# Editing a minibinder against ribosomal protein uS8

The target is small ribosomal subunit protein uS8 from the Parcubacteria group.

Target sequence: MDPIADMLTAMRNALAVKKETVIIPHSRIKFELLTILKDKGFIKDVQRKGRGVDKKIEIFLKYDEAGRPAISEIKRKSRPGQRVYIKSNRIKPIRQGFGLAIISTSRGLMSANDALKSYLGGELICEVW

Starting binder sequence: MKTEKERLIELYERDIREASAEDALGLFFSYMGYLGDRRKELGMSEEEYKKLFDFYYSLVQAK

In silico complex, binder last:
């Protein structure tokens, strides 16, 4: 069971059919990851919905003026030798070079750039372009 | 006979150099996480850790 991969798959499926929102089961890790994506401009917004054990997260997907999603590709990453779950159907390539890499560190989830500045290692969770 | 620290340093350099560009970044962060967690046990100073961090990242960037 890989809840992060499930979330990313739901997002990819929703982007493929140009949905405005996706609703997923809440978890702290998912919310932290999505907050980073929002702060980096890959999604429009993320909100918690509901109360108690049935809490959900609503993800507001972001598209440019041509209808292209702000997220071109998401790769589920992990330790060396770990499986890559998510195949992307890239509509339009983003320029070569850096996308966003998200690292799980001893200080929590952060971008690779922030981890580098802090000299922190950890687990590479995903890459987004 | 090499210490554990010396063996890890050599192994990690080799692995990062041999990794594909796709895999190198993940390996780098994983290895620096492990070294960071065990830094004091391995007898590695903070200065030494940061130098390795910068060196290994330079190998990733060269891909």
């Amino acid at each position: 069971m890989d809840p992060i991969a499930d979330m990313l798959t739901a997002m990819r499926n929703a982007l493929a059919v140009k949905k405005e929102t996706v609703i997923i089961p809440h978890s702290r890790i998912k919310f932290e990851l999505l907050t980073i994506l929002k702060d980096k401009g890959f999604i429009k917004d993320v909100q918690r919905k509901g109360r108690g054990v049935d809490k959900k997260i609503e993800i507001f997907l972001k598209y440019d003026e041509a209808g292209r999603p702000a997220i071109s590709e998401i790769k589920r990453k992990s330790r060396p030798g770990q499986r890559v779950y998510i195949k992307s159907n890239r509509i339009k390539p983003i320029r070569q070079g850096f996308g966003l890499a998200i690292i799980s560190t001893s200080r929590g989830l952060m971008s690779a750039n922030d981890a580098l500045k802090s000299y922190l290692g950890g687990e590479l969770i995903c890459e987004v372009w | 006979m090499k210490t554990e620290k010396e063996r890890l340093i050599e192994l990690y350099e080799r692995d990062i150099r041999e990794a594909s560009a796709e895999d190198a970044l993940g390996l780098f962060f994983s290895y620096m996480g492990y070294l960071g967690d065990r830094r004091k046990e391995l007898g590695m100073s903070e200065e030494e850790y940061k130098k390795l961090f910068d060196f290994y990242y330079s190998l990733v960037q060269a891909k």

All structures and outcomes here are computer predictions, and none is an experimental measurement.

## Variant 1

With F29L, K50R and Y57L, computed binding goes down sharply from the starting design. Originally, the binder's Phe29, in helix 2, rests on the target's Ile103, Ala112, Ala115 and Leu116 and forms a backbone hydrogen bond with Gly122. From helix 3, binder Lys50 lies against target Tyr119 and binder Tyr57 against target Leu116. The variant has no reliable pose. Shrinking both aromatic residues may underfill this hydrophobic surface, but no single edit can be blamed.

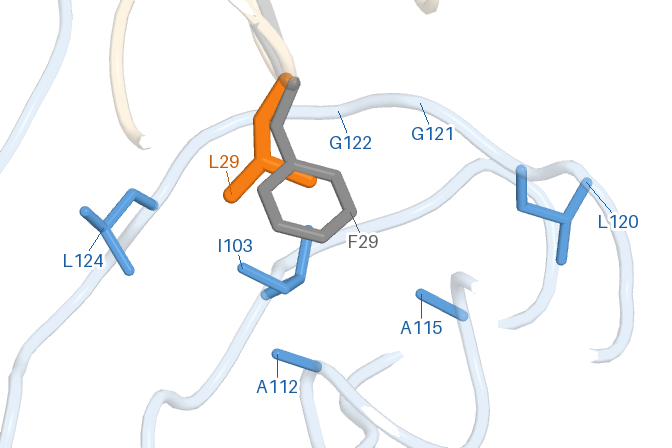
F29L overlaid on the earlier pose near target Ile103, Ala112 and Ala115, with the old side chain gray, the new one orange and target residues blue. Only one of the repeated predictions is pictured each time, with dashes for its possible hydrogen bonds; the description keeps to bonds found in a majority of the models.

## Variant 2

The combination F29T, G33K, K50I and Y57V has a strongly negative predicted effect, and the binder cannot be placed with confidence. Threonine and valine offer much less nonpolar surface than the rings they replace. In helix 2, binder Gly33 only grazes target Gly121 and Gly122, but a lysine there might crowd that loop. The starting design remains the best design so far.

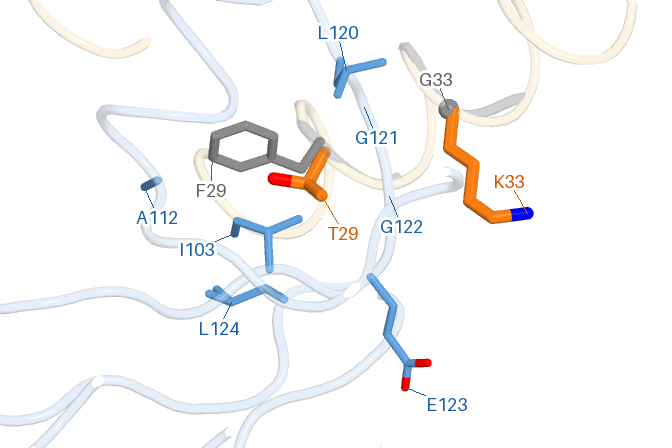
F29T and G33K overlaid on the earlier pose near target Ile103, Gly121 and Gly122.

## Variant 3

Together, L11A, L27Y and D37E are computed to be favorable. Binder position 11, in helix 1, and position 37, in helix 2, make no lasting target contact before or after. Position 27, also in helix 2, has none as leucine, but as tyrosine it packs against target Pro80. Aromatic rings sit well on proline, so this is a plausible source of the gain, although it is not tested alone. All three edits carry forward.

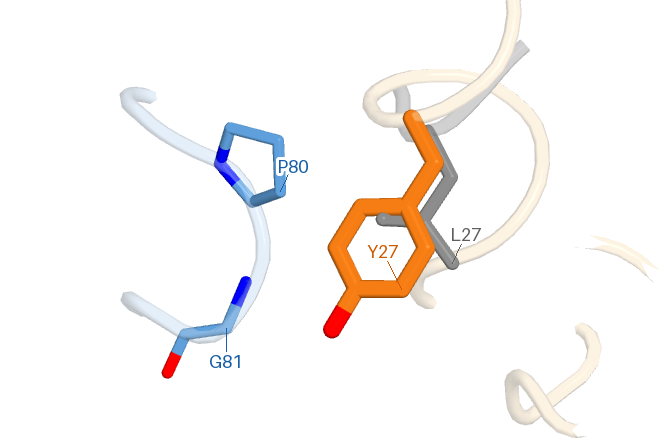
L27Y beside target Pro80 and Gly81.

## Variant 4

E22N, F28A, K50Q and Y57W send computed binding far down, leaving no dependable pose. In the best design so far, binder Glu22 of helix 2 forms salt bridges with target Lys75 and Arg83 and a hydrogen bond involving the backbone at Lys77. Neutral asparagine cannot supply that charge. Alanine also removes the ring that binder Phe28 lays on target Leu116. Either loss could matter, as could the helix 3 edits.

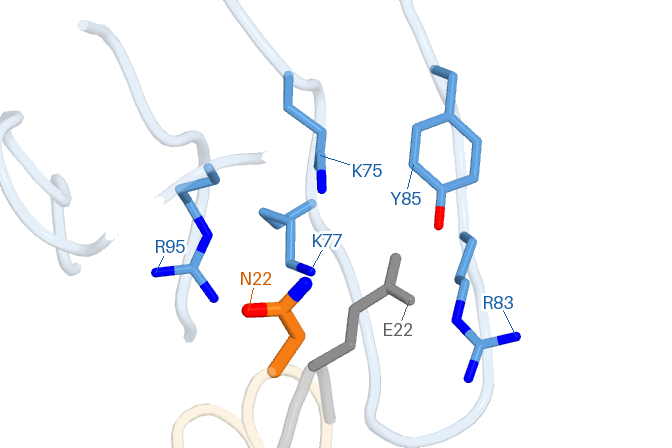
E22N overlaid on the earlier pose near target Lys75, Lys77 and Arg83.

## Variant 5

Y27F leaves computed binding about the same. Removing the hydroxyl comes with a shift in pose: the binder's ring moves from target Pro80 to target Lys87, and binder Asp23 loses its salt bridge with target Arg83. The contacts do not show why these changes balance out. Tyr27 stays in the binder.

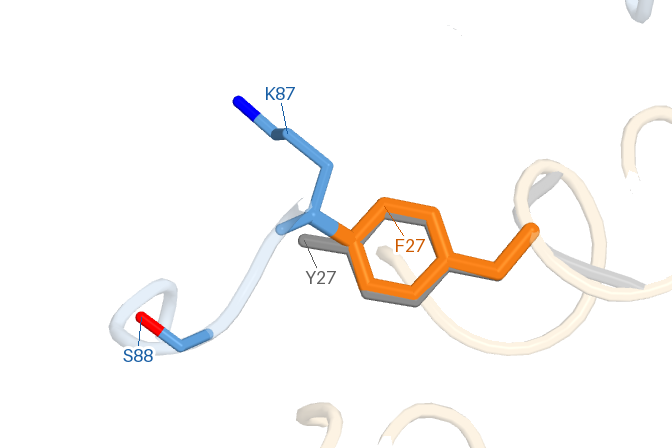
Y27F near target Lys87 and Ser88, with the old binder overlaid on the new pose.

## Variant 6

K50F alone is computed to be highly unfavorable. The binder's Lys50 packs against target Tyr119, and after the edit no trustworthy pose is found. Lysine can lay its flexible carbon chain along a ring while keeping its charge in water, and a rigid phenyl group may be unable to fit the same way. This single edit shows that position 50 is sensitive, so it may also have contributed to the earlier losses.

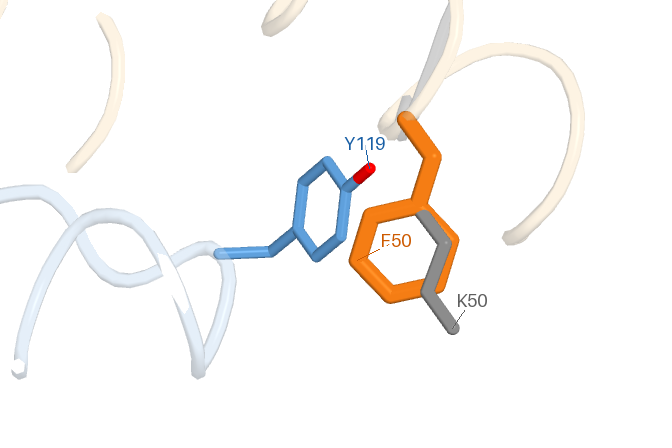
K50F overlaid on the earlier pose beside target Tyr119.

## Variant 7

For S20Y, S30W and G33S, the predicted effect is large and negative, with the binder's placement uncertain. Binder Ser20 sits in a loop without a stable target contact. Binder Ser30, in helix 2, makes a backbone hydrogen bond with target Gly122, and Gly33 lies close by. Adding bulk at one or both of these helix positions may obstruct the close approach of the backbones, though the edits cannot be separated.

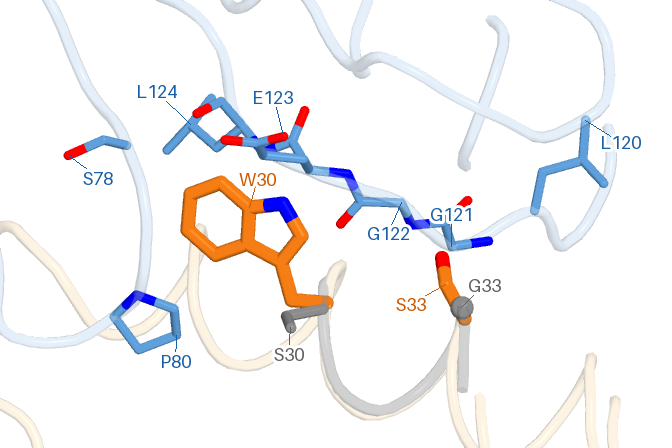
S30W and G33S overlaid on the earlier pose near target Pro80, Gly121 and Gly122.

## Variant 8

The predicted effect of F53Y is essentially neutral. The binder's ring, in helix 3, still packs against target Leu116, Tyr119 and Leu120, and the tyrosine adds hydrogen bonds to the backbone of Ala115 and Leu120. Elsewhere, binder Asp23 loses its salt bridge with target Arg83. That loss, or the cost of taking a hydroxyl out of water, may offset the new bonds. The binder keeps Phe53.

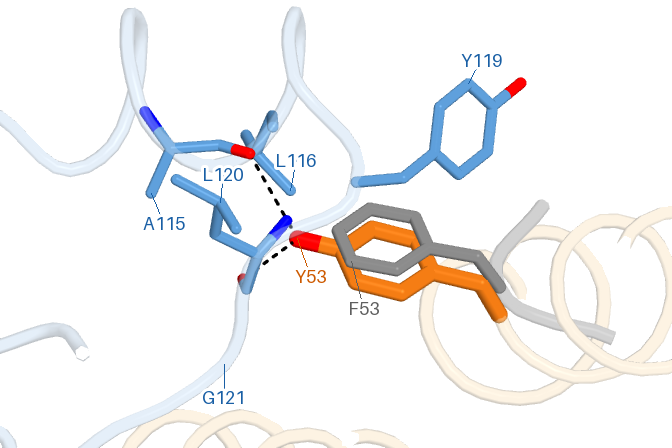
F53Y among target Ala115, Leu116, Tyr119 and Leu120.

## Variant 9

Computed binding goes down with E22M, D23E and Y49R. Binder Met22 merely brushes target Lys77, giving up the salt bridges to Lys75 and Arg83. Binder Glu23 keeps its charge but no longer pairs with target Arg83. In helix 3, binder Arg49 preserves the hydrogen bond to the backbone of target Tyr119 but loses the packing against that residue. Every edit costs a contact, so they may share the blame.

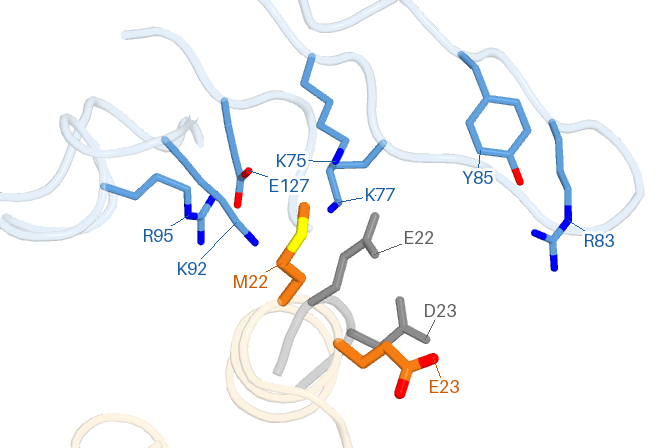
E22M and D23E near target Lys75, Lys77 and Arg83.

## Variant 10

With G26W, computed binding goes up. The binder's Gly26, in helix 2, has only glancing contact with target Pro80 and Leu124, whereas tryptophan packs against Ser78, Arg79, Pro80 and Leu124. Binder Glu22 also gains a salt bridge with target Lys77, and binder Asp23 now rests on Pro80. The broad indole ring appears to fill space that glycine leaves empty, and replacing glycine may also steady the helix. This variant becomes the best design so far.

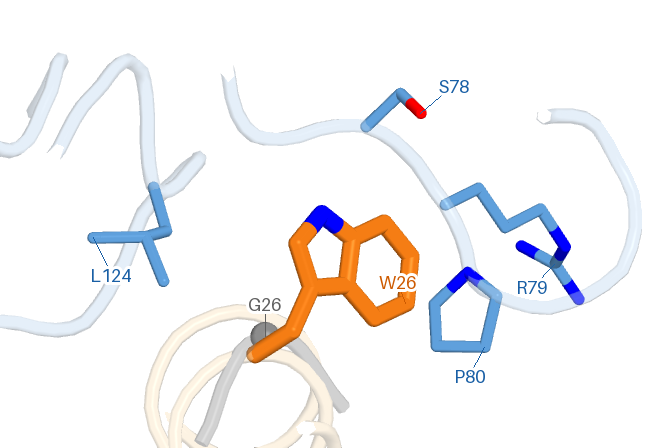
G26W beside target Ser78, Arg79, Pro80 and Leu124.

## Variant 11

The set E22Q, D23W, F28Y and M32G is computed to be very unfavorable and yields no credible pose. It removes both binder acids facing the target's basic patch: Glu22, paired with Lys75, Lys77 and Arg83, and Asp23, paired with Arg83. It also adds a hydroxyl to the binder ring on target Leu116 and puts a helix-weakening glycine at binder position 32, near target Gly121. Lost charge pairing is a reasonable suspect, but not the only one.

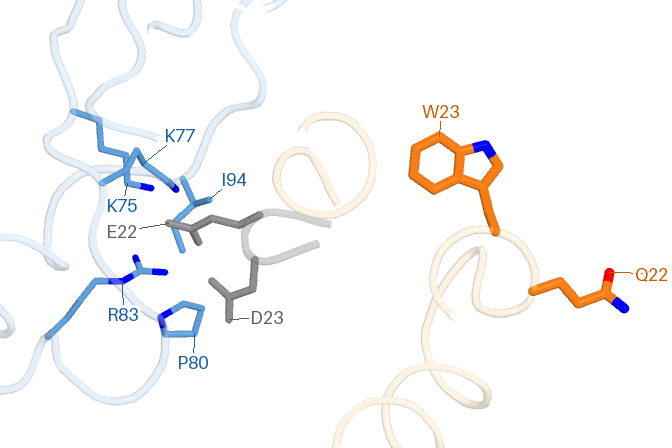
E22Q and D23W overlaid on the earlier pose near target Lys75, Lys77, Pro80 and Arg83.

## Variant 12

L25M makes little difference to computed binding. The binder's Leu25, in helix 2, packs against target Leu124, while methionine makes only light contact there. This suggests either that the packing contributes modestly or that another nonpolar side chain can stand in. Leu25 is retained.

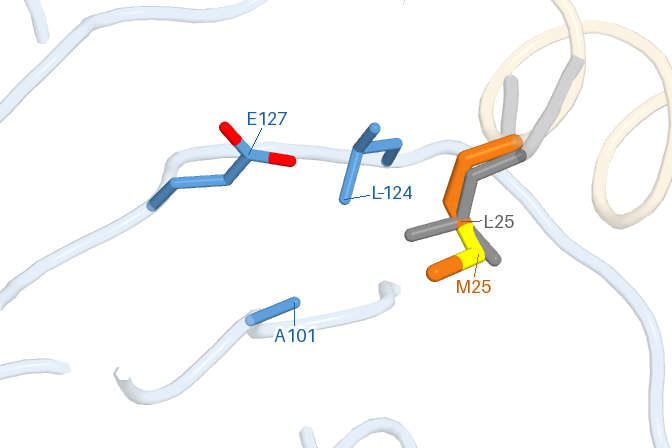
L25M near target Ala101, Leu124 and Glu127.

## Variant 13

Combining F28Y, M32F, Y49F and F53W drives computed binding steeply down, and the pose becomes unreliable. Binder Tyr49 had hydrogen-bonded to the backbone of target Tyr119, and phenylalanine has no hydroxyl for such a bond. The other edits enlarge binder side chains facing target Leu116, Tyr119, Leu120 or Gly121 and may overcrowd that surface. Aromatic residues are apparently not all interchangeable here.

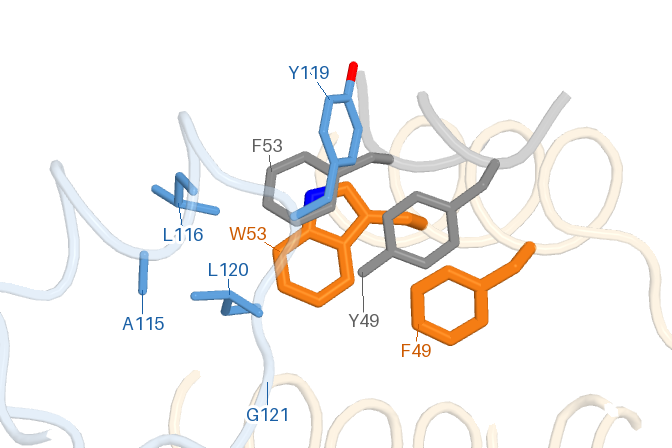
F53W and Y49F near target Leu116, Tyr119 and Leu120.

## Variant 14

T3S, F29L, S30Y and F53Y have a strongly negative predicted effect. Binder Leu29 still touches target Ile103 but loses Ala112 and Leu116. Binder Tyr30 gains packing on target Pro80, and both positions keep their backbone bonds to Gly122. Binder Tyr53 holds its packing and bonds to the backbone of target Leu120, while binder position 3 stays out of contact. Elsewhere, binder Asp23 and Leu25 lose their packing on target Pro80 and Leu124, respectively. Since F53Y alone was neutral in an earlier design, the smaller residue at 29 is a likely, though unproven, cause.

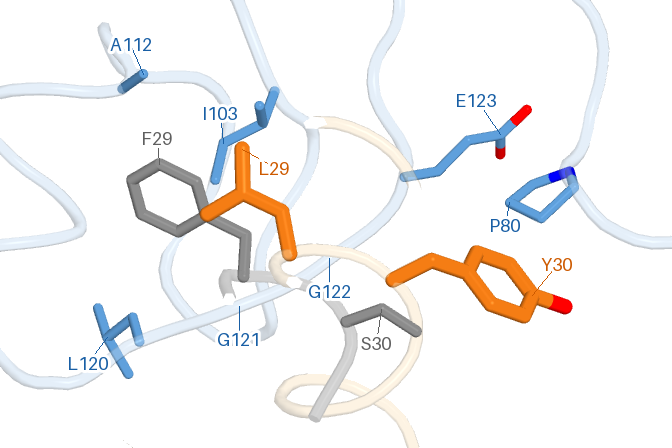
F29L and S30Y near target Pro80, Ile103, Ala112 and Gly122.

## Variant 15

With D23E, K50L and F53M, computed binding falls a long way, and no convincing pose emerges. The edits lengthen the binder acid that meets target Pro80 and Arg83, replace the lysine on target Tyr119, and remove the ring lying on target Leu116, Tyr119 and Leu120. Keeping charge at 23 and hydrophobicity at 53 does not rescue the variant, though the loss of binder Lys50 might suffice to explain it.

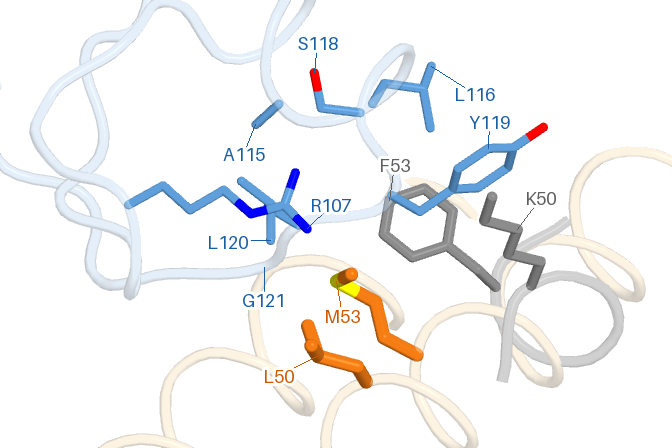
F53M and K50L near target Leu116, Tyr119 and Leu120.

## Variant 16

E22K, W26E, Y49F and F53H are together computed to be severely unfavorable, again without a well-defined pose. Lysine at binder position 22 would face like charges on target Lys75, Lys77 and Arg83. Glutamate at 26 gives up the indole that covers target Pro80 and Leu124. In helix 3, the binder loses the hydroxyl at 49 and gets a smaller, more polar ring at 53. Any of these could contribute.

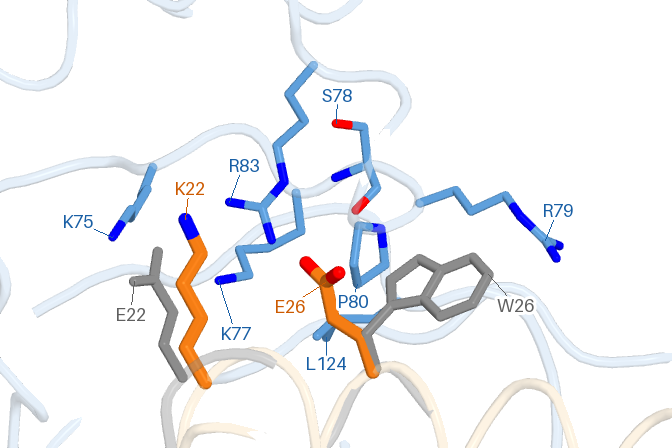
W26E and E22K overlaid on the earlier pose near target Lys75, Lys77, Pro80 and Leu124.

## Variant 17

The predicted effect of D23Q is negative. The binder's Asp23 packs against target Pro80 and forms a salt bridge with Arg83, while glutamine only skims Pro80 and Gly81. Binder Leu25 also loses its packing on target Leu124. As glutamate missed Arg83 too in variant 9, this position seems to need aspartate's short reach as well as its charge.

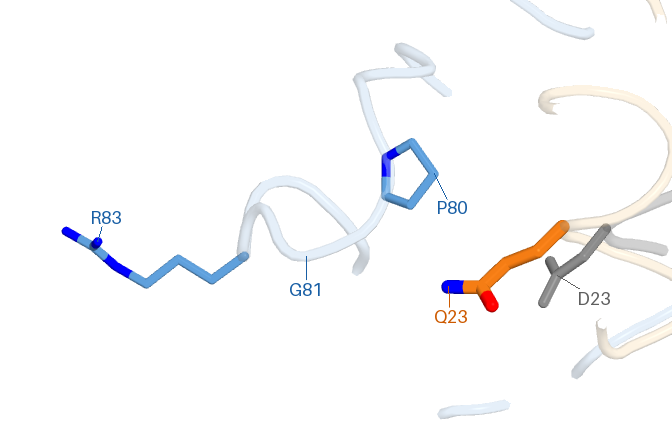
D23Q beside target Pro80, Gly81 and Arg83.

## Variant 18

Computed binding goes up with E4K, E22D, S30Y and F55Y. Binder Asp22 keeps the salt bridges to target Lys75 and Lys77, but loses Arg83 and sits near the like charge of Glu127. Binder Tyr30 preserves the backbone bond to target Gly122. Binder positions 4 and 55, in helices 1 and 3, make no persistent target contact either way. The contacts do not explain the gain, though it shows that tyrosine can be tolerated at 30. All four edits join the best design so far.

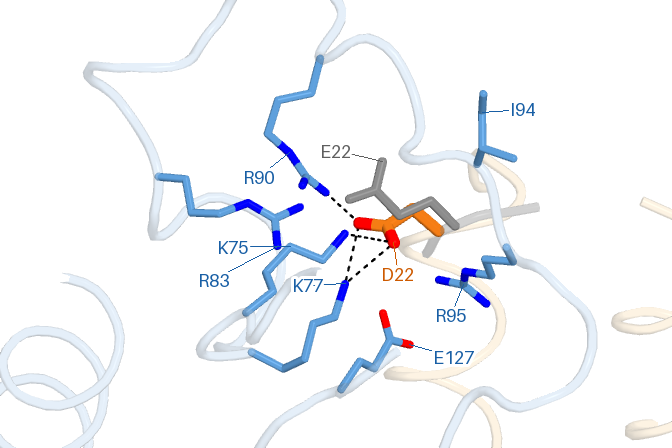
E22D near target Lys75, Lys77, Arg83 and Glu127.

## Variant 19

For Y27R, Y30M and E37V, the predicted effect is heavily negative. Binder Arg27 loses the contact with target Pro80, and binder Val37 loses a faint one with target Ser106. Binder Met30 keeps the backbone bond to target Gly122 and now touches Pro80, while binder Leu25 moves from target Leu124 to Ile94. Packing is also lost between binder Asp23 and target Pro80, and between binder Trp26 and target Ser78. The fit against this target loop seems to loosen, perhaps because arginine replaces a ring with a positive charge near a basic patch. These edits are dropped.

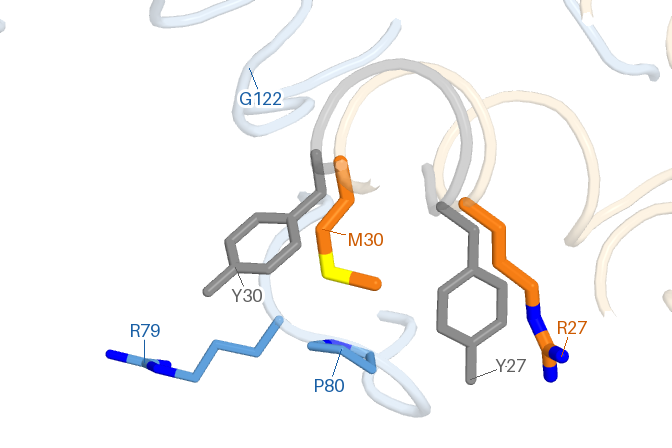
Y30M and Y27R near target Arg79, Pro80 and Gly122.

## What this target wants from a binder

The best design overall is variant 18, which carries E4K, L11A, E22D, G26W, L27Y, S30Y, D37E and F55Y. Its interface is modelled with confidence, and its computed binding is far above that of the starting design.

Final binder sequence: MKTKKERLIEAYERDIREASADDALWYFFYYMGYLGERRKELGMSEEEYKKLFDYYYSLVQAK

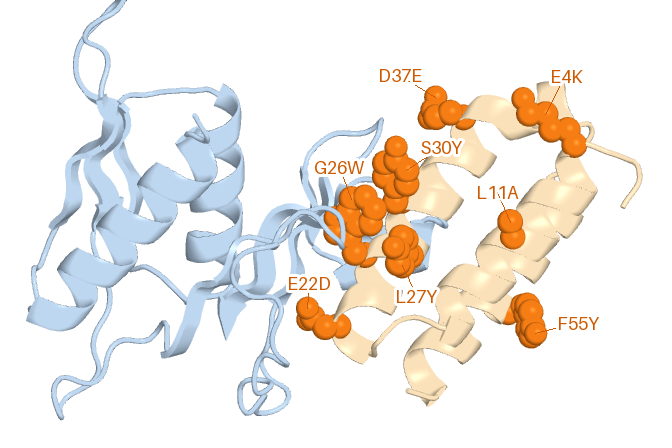
The final complex, with the target pale blue, the binder pale orange and side chains that differ from the start as orange spheres.

The predictions favor acids at binder positions 22 and 23, facing target Lys75, Lys77 and Arg83. Either aspartate or glutamate serves at 22, while 23 does best with aspartate. Around target Pro80 they favor aromatic rings: tryptophan at binder position 26, the only gain traced to a single edit, and tyrosine or phenylalanine at 27. A nonpolar side chain at binder position 25 suits target Leu124.

On the hydrophobic surface around target Ile103 and Leu116, the predictions favor keeping binder Phe28, Phe29 and Tyr57, with phenylalanine or tyrosine at 53. Binder Tyr49, Lys50 and Asp54 surround target Tyr119, although Asp54, which hydrogen-bonds to it, is never edited. The backbone at binder positions 29 and 30 stays close to target Gly122, with a glycine at binder position 33 probably leaving room.

The clearest edits to avoid are phenylalanine at binder position 50 and glutamine at 23, each computed to be unfavorable alone. The predictions also discourage removing the acid at 22, shrinking the aromatic residues and adding a side chain at 33, though that evidence comes from combined edits.